# Mutating a minibinder against an archaeal EVE domain-containing protein

The target is an EVE domain-containing protein from a Nitrososphaeria archaeon.

Target sequence: MVKSYLLRIADQSNEAVIFERRCYYTSLKRRFSRGDYVFFLMKREADSIIGYGVVDSVKELADITDSEERDFCINNRRYTKIELSEVHRFERHLPLRLVFPGLHRLGRALHGLELNEIEVRRIFDLEKICMEDEELWRKYVELGRRAKIL

Starting binder sequence: MKKVTKKEFVEEFRKAGVKIPDDPDLVEIVDAIVKHLKDKKSDEEKLGKALIAVEKPDSKELKLAYLIVEAMLDAVFGFFDRFFRRGRRRRR

Computed backbone of the complex, before any changes:
């Protein structure tokens, strides 16, 4: 029932909107529902998962009453507002190549991609282990390099 | 519940046909499995059974090796299902 998605962050200003204001604006036609997970993908040197949020509500342009917010949505062609009940920034960004080898070449197709339960569990397991120990993070990166998935 | 030792981890993948050196470190284990996955003779069913058998490693380091192997199995065997068979239910 609960679904999980990758959502791309275009730039740093959009990152602040997500993690400070708990909302995400999109043109995607996905049917987001309360309780869905959204994992945020941002390119620095390489695509990385930088955090996640939990969907609280979804508003379409007609339901957005603030004039400046409506103008922003129209000017950027983002007619859906996802409001988040929770946002969580990962301290260590997870390189996409380490979590989902092979998917890193999808480019724009990654935006809105649905993740299955095994993929979601892998993200959380990695984040939990690697957040607790810098040496484990370095070990994980070394294993990925030696396996030639980086 | 029983946690899987490094020796048991190695044995399960050897049963699946992976050629793993004697007394391997974690890097050698991962490297051997990933090289095997790139071989046209690799067997998804055997490798999947091995992965299930070792899902509860006895250390965080061995768990990292598990997670990389899982990600590679998903990439090799699950990637095409995601893009060539849209709408099909994913395996769990």
């Amino acid at each position: 029932m609960v679904k999980s998605y990758l959502l791309r962050i275009a730039d740093q200003s959009n990152e602040a909107v997500i993690f400070e204001r708990r909302c995400y604006y999109t043109s995607l036609k996905r049917r987001f529902s309360r309780g869905d997970y959204v994992f945020f993908l941002m390119k620095r040197e390489a695509d990385s998962i930088i955090g996640y949020g939990v969907v609280d509500s979804v508003k379409e342009l007609a339901d957005i009453t603030d004039s400046e917010e409506r103008d922003f949505c129209i000017n950027n062609r983002r007619y859906t507002k996802i409001e988040l009940s929770e946002v969580h920034r990962f301290e260590r960004h997870l390189p996409l190549r380490l979590v989902f080898p092979g998917l890193h070449r999808l480019g724009r197709a990654l935006h809105g991609l649905e993740l299955n339960e095994i993929e979601v569990r892998r993200i959380f397991d990695l984040e939990k282990i690697c957040m607790e120990d810098e040496e484990l993070w370095r070990k994980y990166v070394e294993l990925g390099r030696r396996a030639k998935i980086l | 519940m029983k946690k899987v030792t490094k020796k048991e981890f190695v044995e399960e993948f050897r049963k699946a046909g992976v050629k793993i050196p004697d007394d391997p470190d974690l890097v050698e284990i991962v490297d051997a499995i990933v090289k095997h996955l790139k071989d046209k003779k690799s067997d998804e069913e055997k490798l999947g059974k091995a992965l299930i058998a070792v899902e509860k490693p006895d250390s965080k380091e061995l768990k990292l090796a598990y997670l990389i192997v899982e990600a590679m199995l998903d990439a090799v065997f699950g990637f095409f299902d995601r893009f060539f068979r849209r709408g099909r239910r994913r395996r769990r």

Every structure and effect described here comes from a computer prediction, and none has been confirmed by experiment.

## Helix 4 and nearby helices

What happens with E70→V? In helix 4 of the starting binder, our working design, E70 forms salt bridges with the target's R121 and R122 and packs against its I118.

Prediction: The mutant scores below the working design. V70 only rests against R122, and the binder shifts on the target. Valine has no charge to offer the two arginines, so the missing salt bridges are the likely cause.

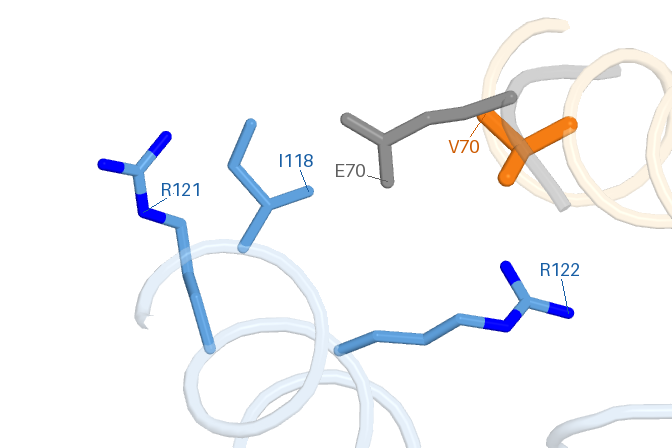
E70→V beside the target's I118, R121 and R122, with the old side chain in gray, the new one in orange and target residues in blue. Throughout, dashed lines are the polar contacts of just the one model drawn; the discussion ignores those that don't recur across predictions.

How does H36→Q fare? H36, in the binder's helix 2, has no lasting contact with the target.

Prediction: It scores level with the working design and is not kept. Q36 also stays clear of the target, which probably explains the tolerance, although binder V30 picks up a contact with target L143.

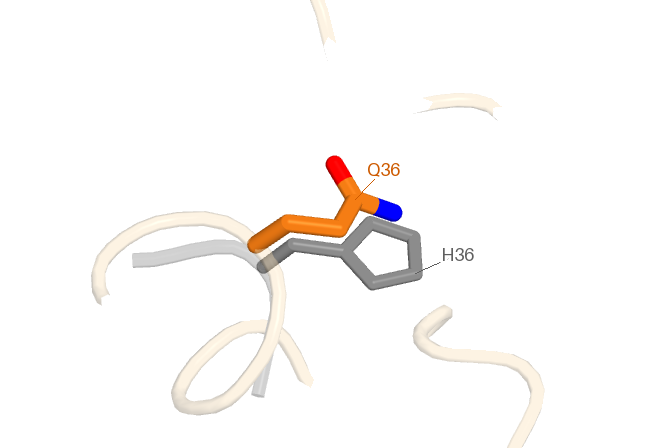
H36→Q, with no target residue near enough to draw.

What does L67→F do? Binder L67, in helix 4, lies against the target's D125 and L126.

Prediction: This mutant scores below the working design. F67 touches the target's R122, L126 and Y140, and its backbone hydrogen-bonds to R122. However, the binder moves, and its A71 loses contact with that arginine. The rigid ring may be too bulky to sit here without disturbing the surrounding fit.

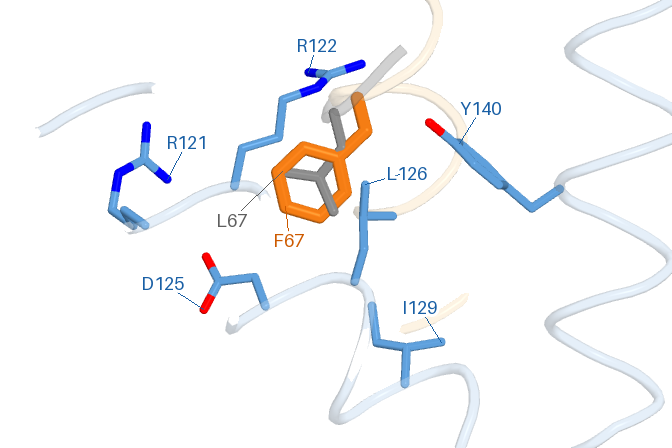
L67→F among the target's R121, R122, D125, L126, I129 and Y140.

What follows from E70→K? This mutation reverses the charge of the binder glutamate that pairs with target R121 and R122 and touches I118.

Prediction: The mutant scores far below the working design. Both salt bridges vanish, and K70 places a positive charge near R122. Repulsion on top of lost attraction would explain why lysine costs more than valine.

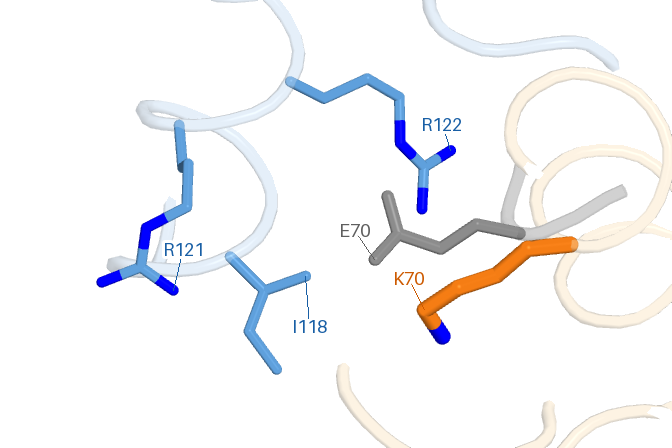
E70→K facing the target's I118, R121 and R122.

How does the interface respond to F83→L? Binder F83, in helix 5, packs against target L106.

Prediction: The score is essentially unchanged, and F83 stays. L83 only grazes L106, which suggests that close packing by the aromatic ring contributes little here.

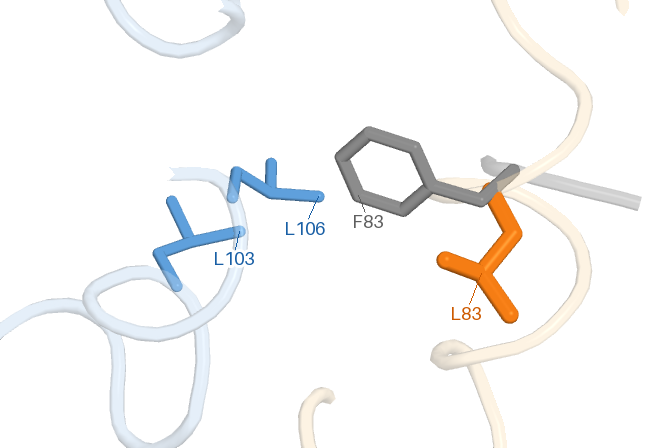
F83→L near the target's L103 and L106.

What is the effect of A71→D? The small A71 side chain in binder helix 4 sits against the target's P101 and R122.

Prediction: The mutant scores far below the working design. D71 touches the target's F100, P101 and R122 and hydrogen-bonds to the backbone of G102. The binder shifts, and its D74 loses a salt bridge with R122. Aspartate probably pays heavily for giving up water in a tight, largely nonpolar spot, and one hydrogen bond seems not to repay that cost.

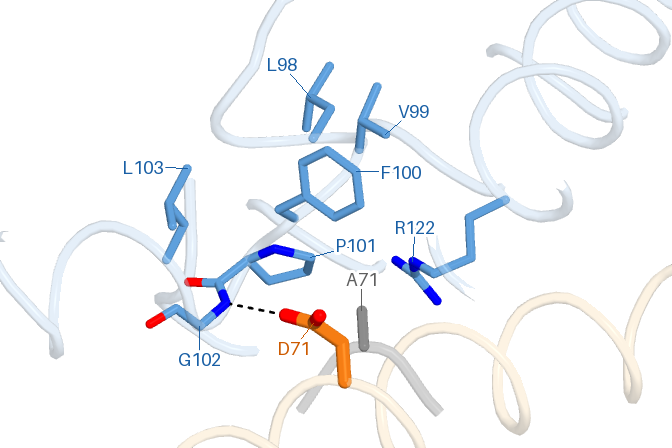
A71→D beside the target's L98 to L103 stretch and R122.

## The binder's tail and the arginine patch

What comes of R90→Y? R90 lies in the binder's C-terminal tail and just brushes target E114.

Prediction: The mutant scores on a par with the working design and is set aside. Y90 makes no stable contact with the target. The arginine's fleeting approach to E114 was apparently worth little.

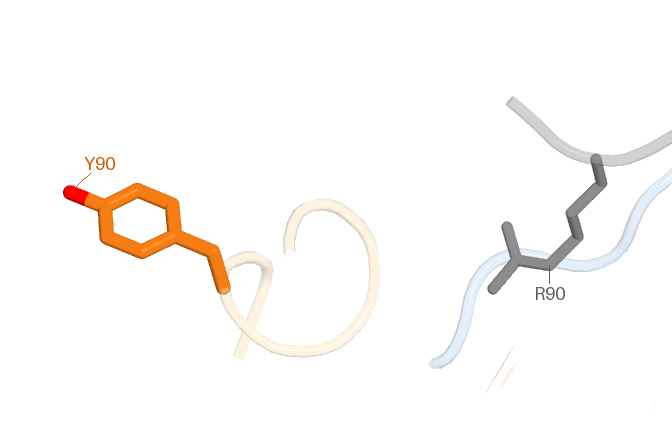
R90→Y, with the old binder laid onto the new pose and no target residue close enough to show.

How does E70→D compare? Aspartate has the same charge as binder E70, which touches target I118 and bridges to R121 and R122, but it is one carbon shorter.

Prediction: It scores below the working design. D70 retains the salt bridge with R122 but loses both R121 and I118. Charge alone seems insufficient, and glutamate's extra length probably lets it engage both arginines.

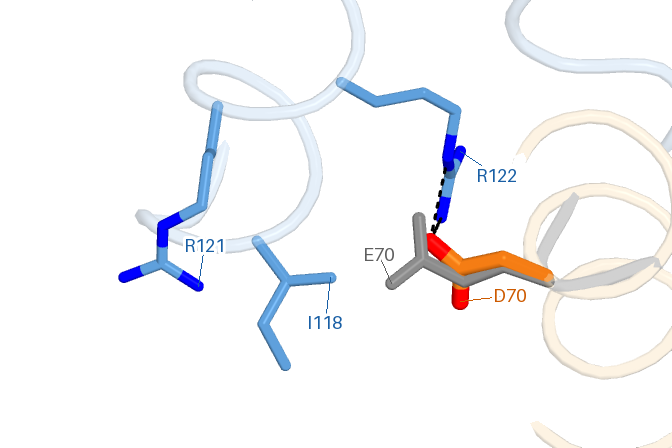
E70→D with the target's I118, R121 and R122.

What does D81→R bring? D81 sits in the binder's helix 5 and has no regular partner on the target.

Prediction: The two designs score alike, so D81 remains. R81 finds no partner either. Reversing a charge is costly at position 70 but seems harmless here, presumably because no target charge is held close by.

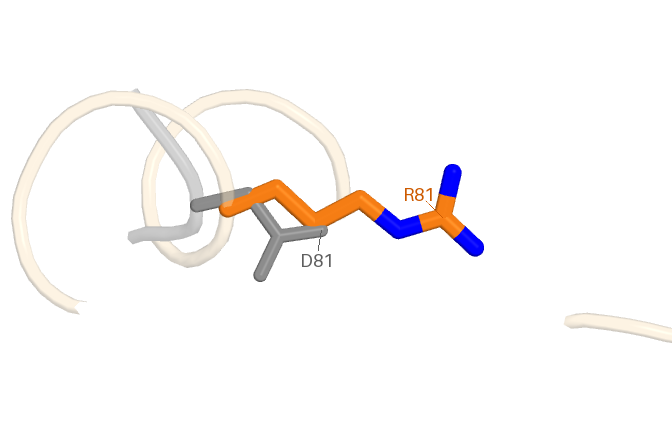
D81→R, with no target residue within drawing range.

## Helix 2 and the helix 4 face

What happens with V34→A? V34, in binder helix 2, makes only glancing contact with target A147.

Prediction: The mutant scores above the working design and takes its place. A34 itself barely reaches target L150, but the binder settles into a different position. Binder L26 now packs against target L143, D31 forms a salt bridge with target R146, and K38 hydrogen-bonds to the backbone of target K148. Some helix 4 contacts are lost, including the salt bridge from binder K63 to target D125.

The smaller side chain may let helix 2 fit better along the target's C-terminal end. The D31 salt bridge is unlikely to be the whole explanation, since it also appears with E70→V and L67→F.

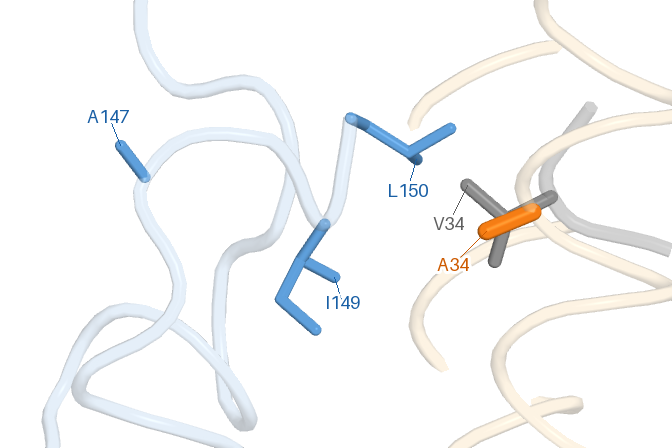
V34→A near the target's A147, I149 and L150.

What is the result of E70→Y? In the working design, which now carries A34, binder E70 still forms salt bridges with target R121 and R122 and also packs against R122.

Prediction: This mutant scores far below the working design. Y70 keeps only the packing against R122. The binder shifts, and its K38 loses hold of target K148 and L150. Tyrosine can stack on arginine, but here that appears a poor substitute for two salt bridges, and its bulk may add to the cost.

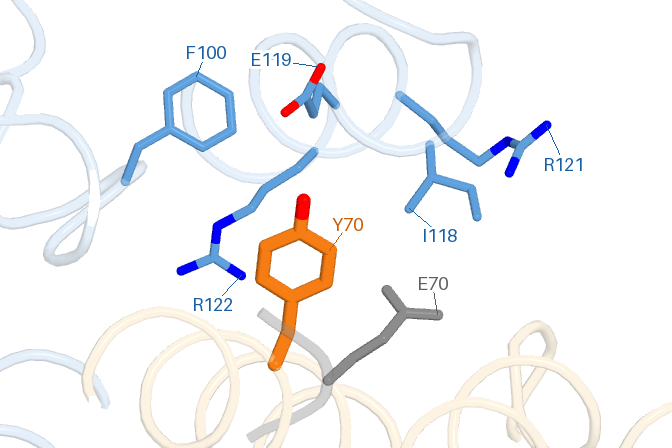
E70→Y among the target's F100, I118, E119, R121 and R122.

How does D58→E turn out? D58 lies in the binder loop before helix 4 and makes no consistent contact with the target.

Prediction: The score holds steady, and the mutation is not carried forward. E58 remains out of contact, although binder M72 gains a contact with target I149. Lengthening an acid that has no partner seems to matter little.

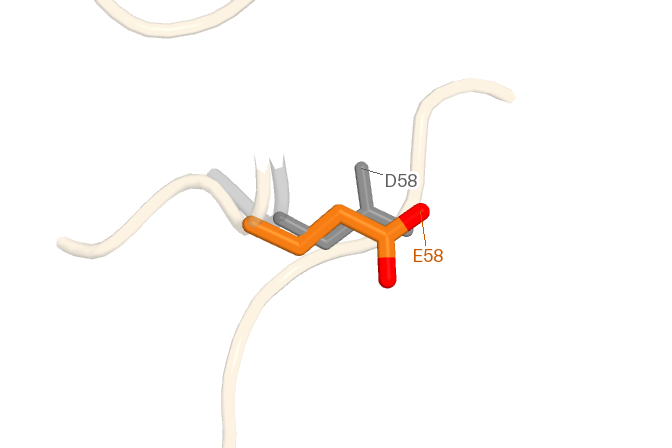
D58→E, with no target residue close enough to appear.

What does K60→P do? Binder K60, near the start of helix 4, packs against target E132 and forms a salt bridge with it.

Prediction: The mutant scores about even with the working design, which keeps K60. P60 gives up the salt bridge and only skims the target's I129 and L136, while binder A34 and M72 gain contacts with target I149. The salt bridge may be worth little at this edge of the interface, and proline is often tolerated in the first turn of a helix.

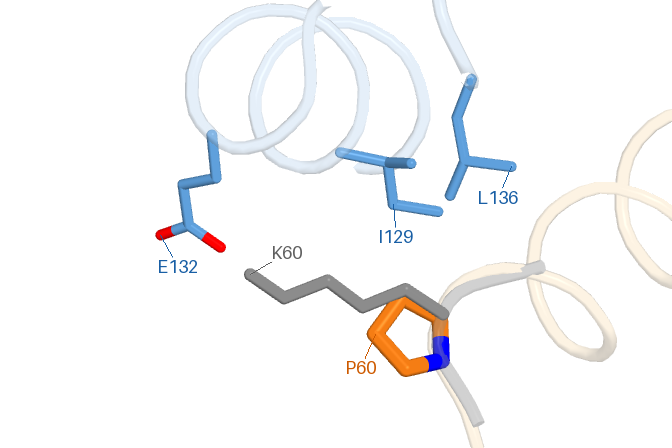
K60→P beside the target's I129, E132 and L136.

What is the effect of L64→M? In the working design, L64 of binder helix 4 packs only against target Y140.

Prediction: The mutant scores above the working design and replaces it. M64 touches the target's I129 and L136 as well as Y140, regaining partners that leucine had in the starting design. The longer, more flexible methionine probably fills this hydrophobic patch better in the binder's new position. Binder M72 also meets target I149, but it does so with D58→E and K60→P too, without a benefit.

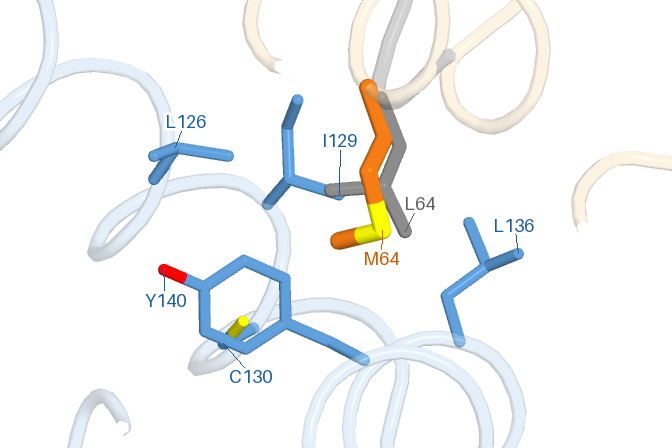
L64→M among the target's L126, I129, C130, L136 and Y140.

How does S42→A fare? S42 sits in a binder loop and has no persistent contact with the target.

Prediction: It scores much the same as the working design and is not adopted. A42 is likewise out of contact, so the serine hydroxyl appears to play no part in the interface.

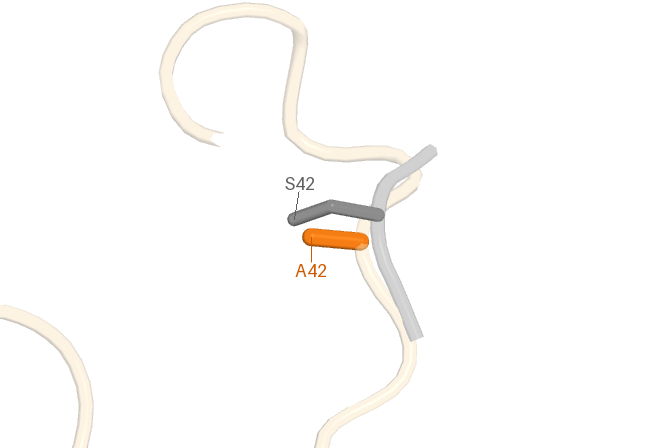
S42→A, with no target residue near enough to be shown.

## The whole interface

The best design carries V34→A and L64→M. It scores far above the starting design, and its interface is predicted with confidence.

Final binder sequence: MKKVTKKEFVEEFRKAGVKIPDDPDLVEIVDAIAKHLKDKKSDEEKLGKALIAVEKPDSKELKMAYLIVEAMLDAVFGFFDRFFRRGRRRRR

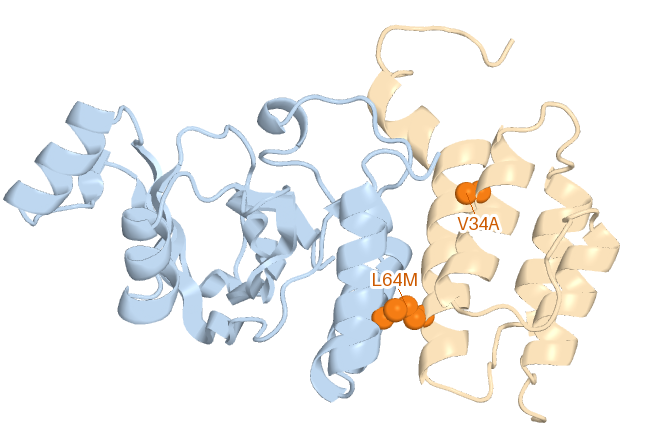
The whole final complex, with the target in pale blue, the binder in pale orange and the side chains that differ from the start as orange spheres.

The predictions favor a binder whose helix 4 combines nonpolar packing with a well-placed acid. Position 70 calls for glutamate, which reaches both R121 and R122 on the target, with binder D74 also pairing with R122. Methionine is favored at binder position 64, against the target's I129, L136 and Y140. Leucine does better than phenylalanine at 67, beside target L126, and alanine does far better than aspartate at 71, against target P101.

In helix 2, the predictions prefer alanine to valine at position 34. In the final model, binder L26, V27 and V30 cover target L143, D31 pairs with target R146, and L37 and K38 meet target L150, though none of these binder residues was mutated. Binder positions 36, 42, 58, 60, 81, 83 and 90 each tolerate the one substitution tried.

The changes the predictions argue against are shortening, neutralizing or reversing the acid at 70, putting an acid into the snug site at 71, and crowding 67 with a ring.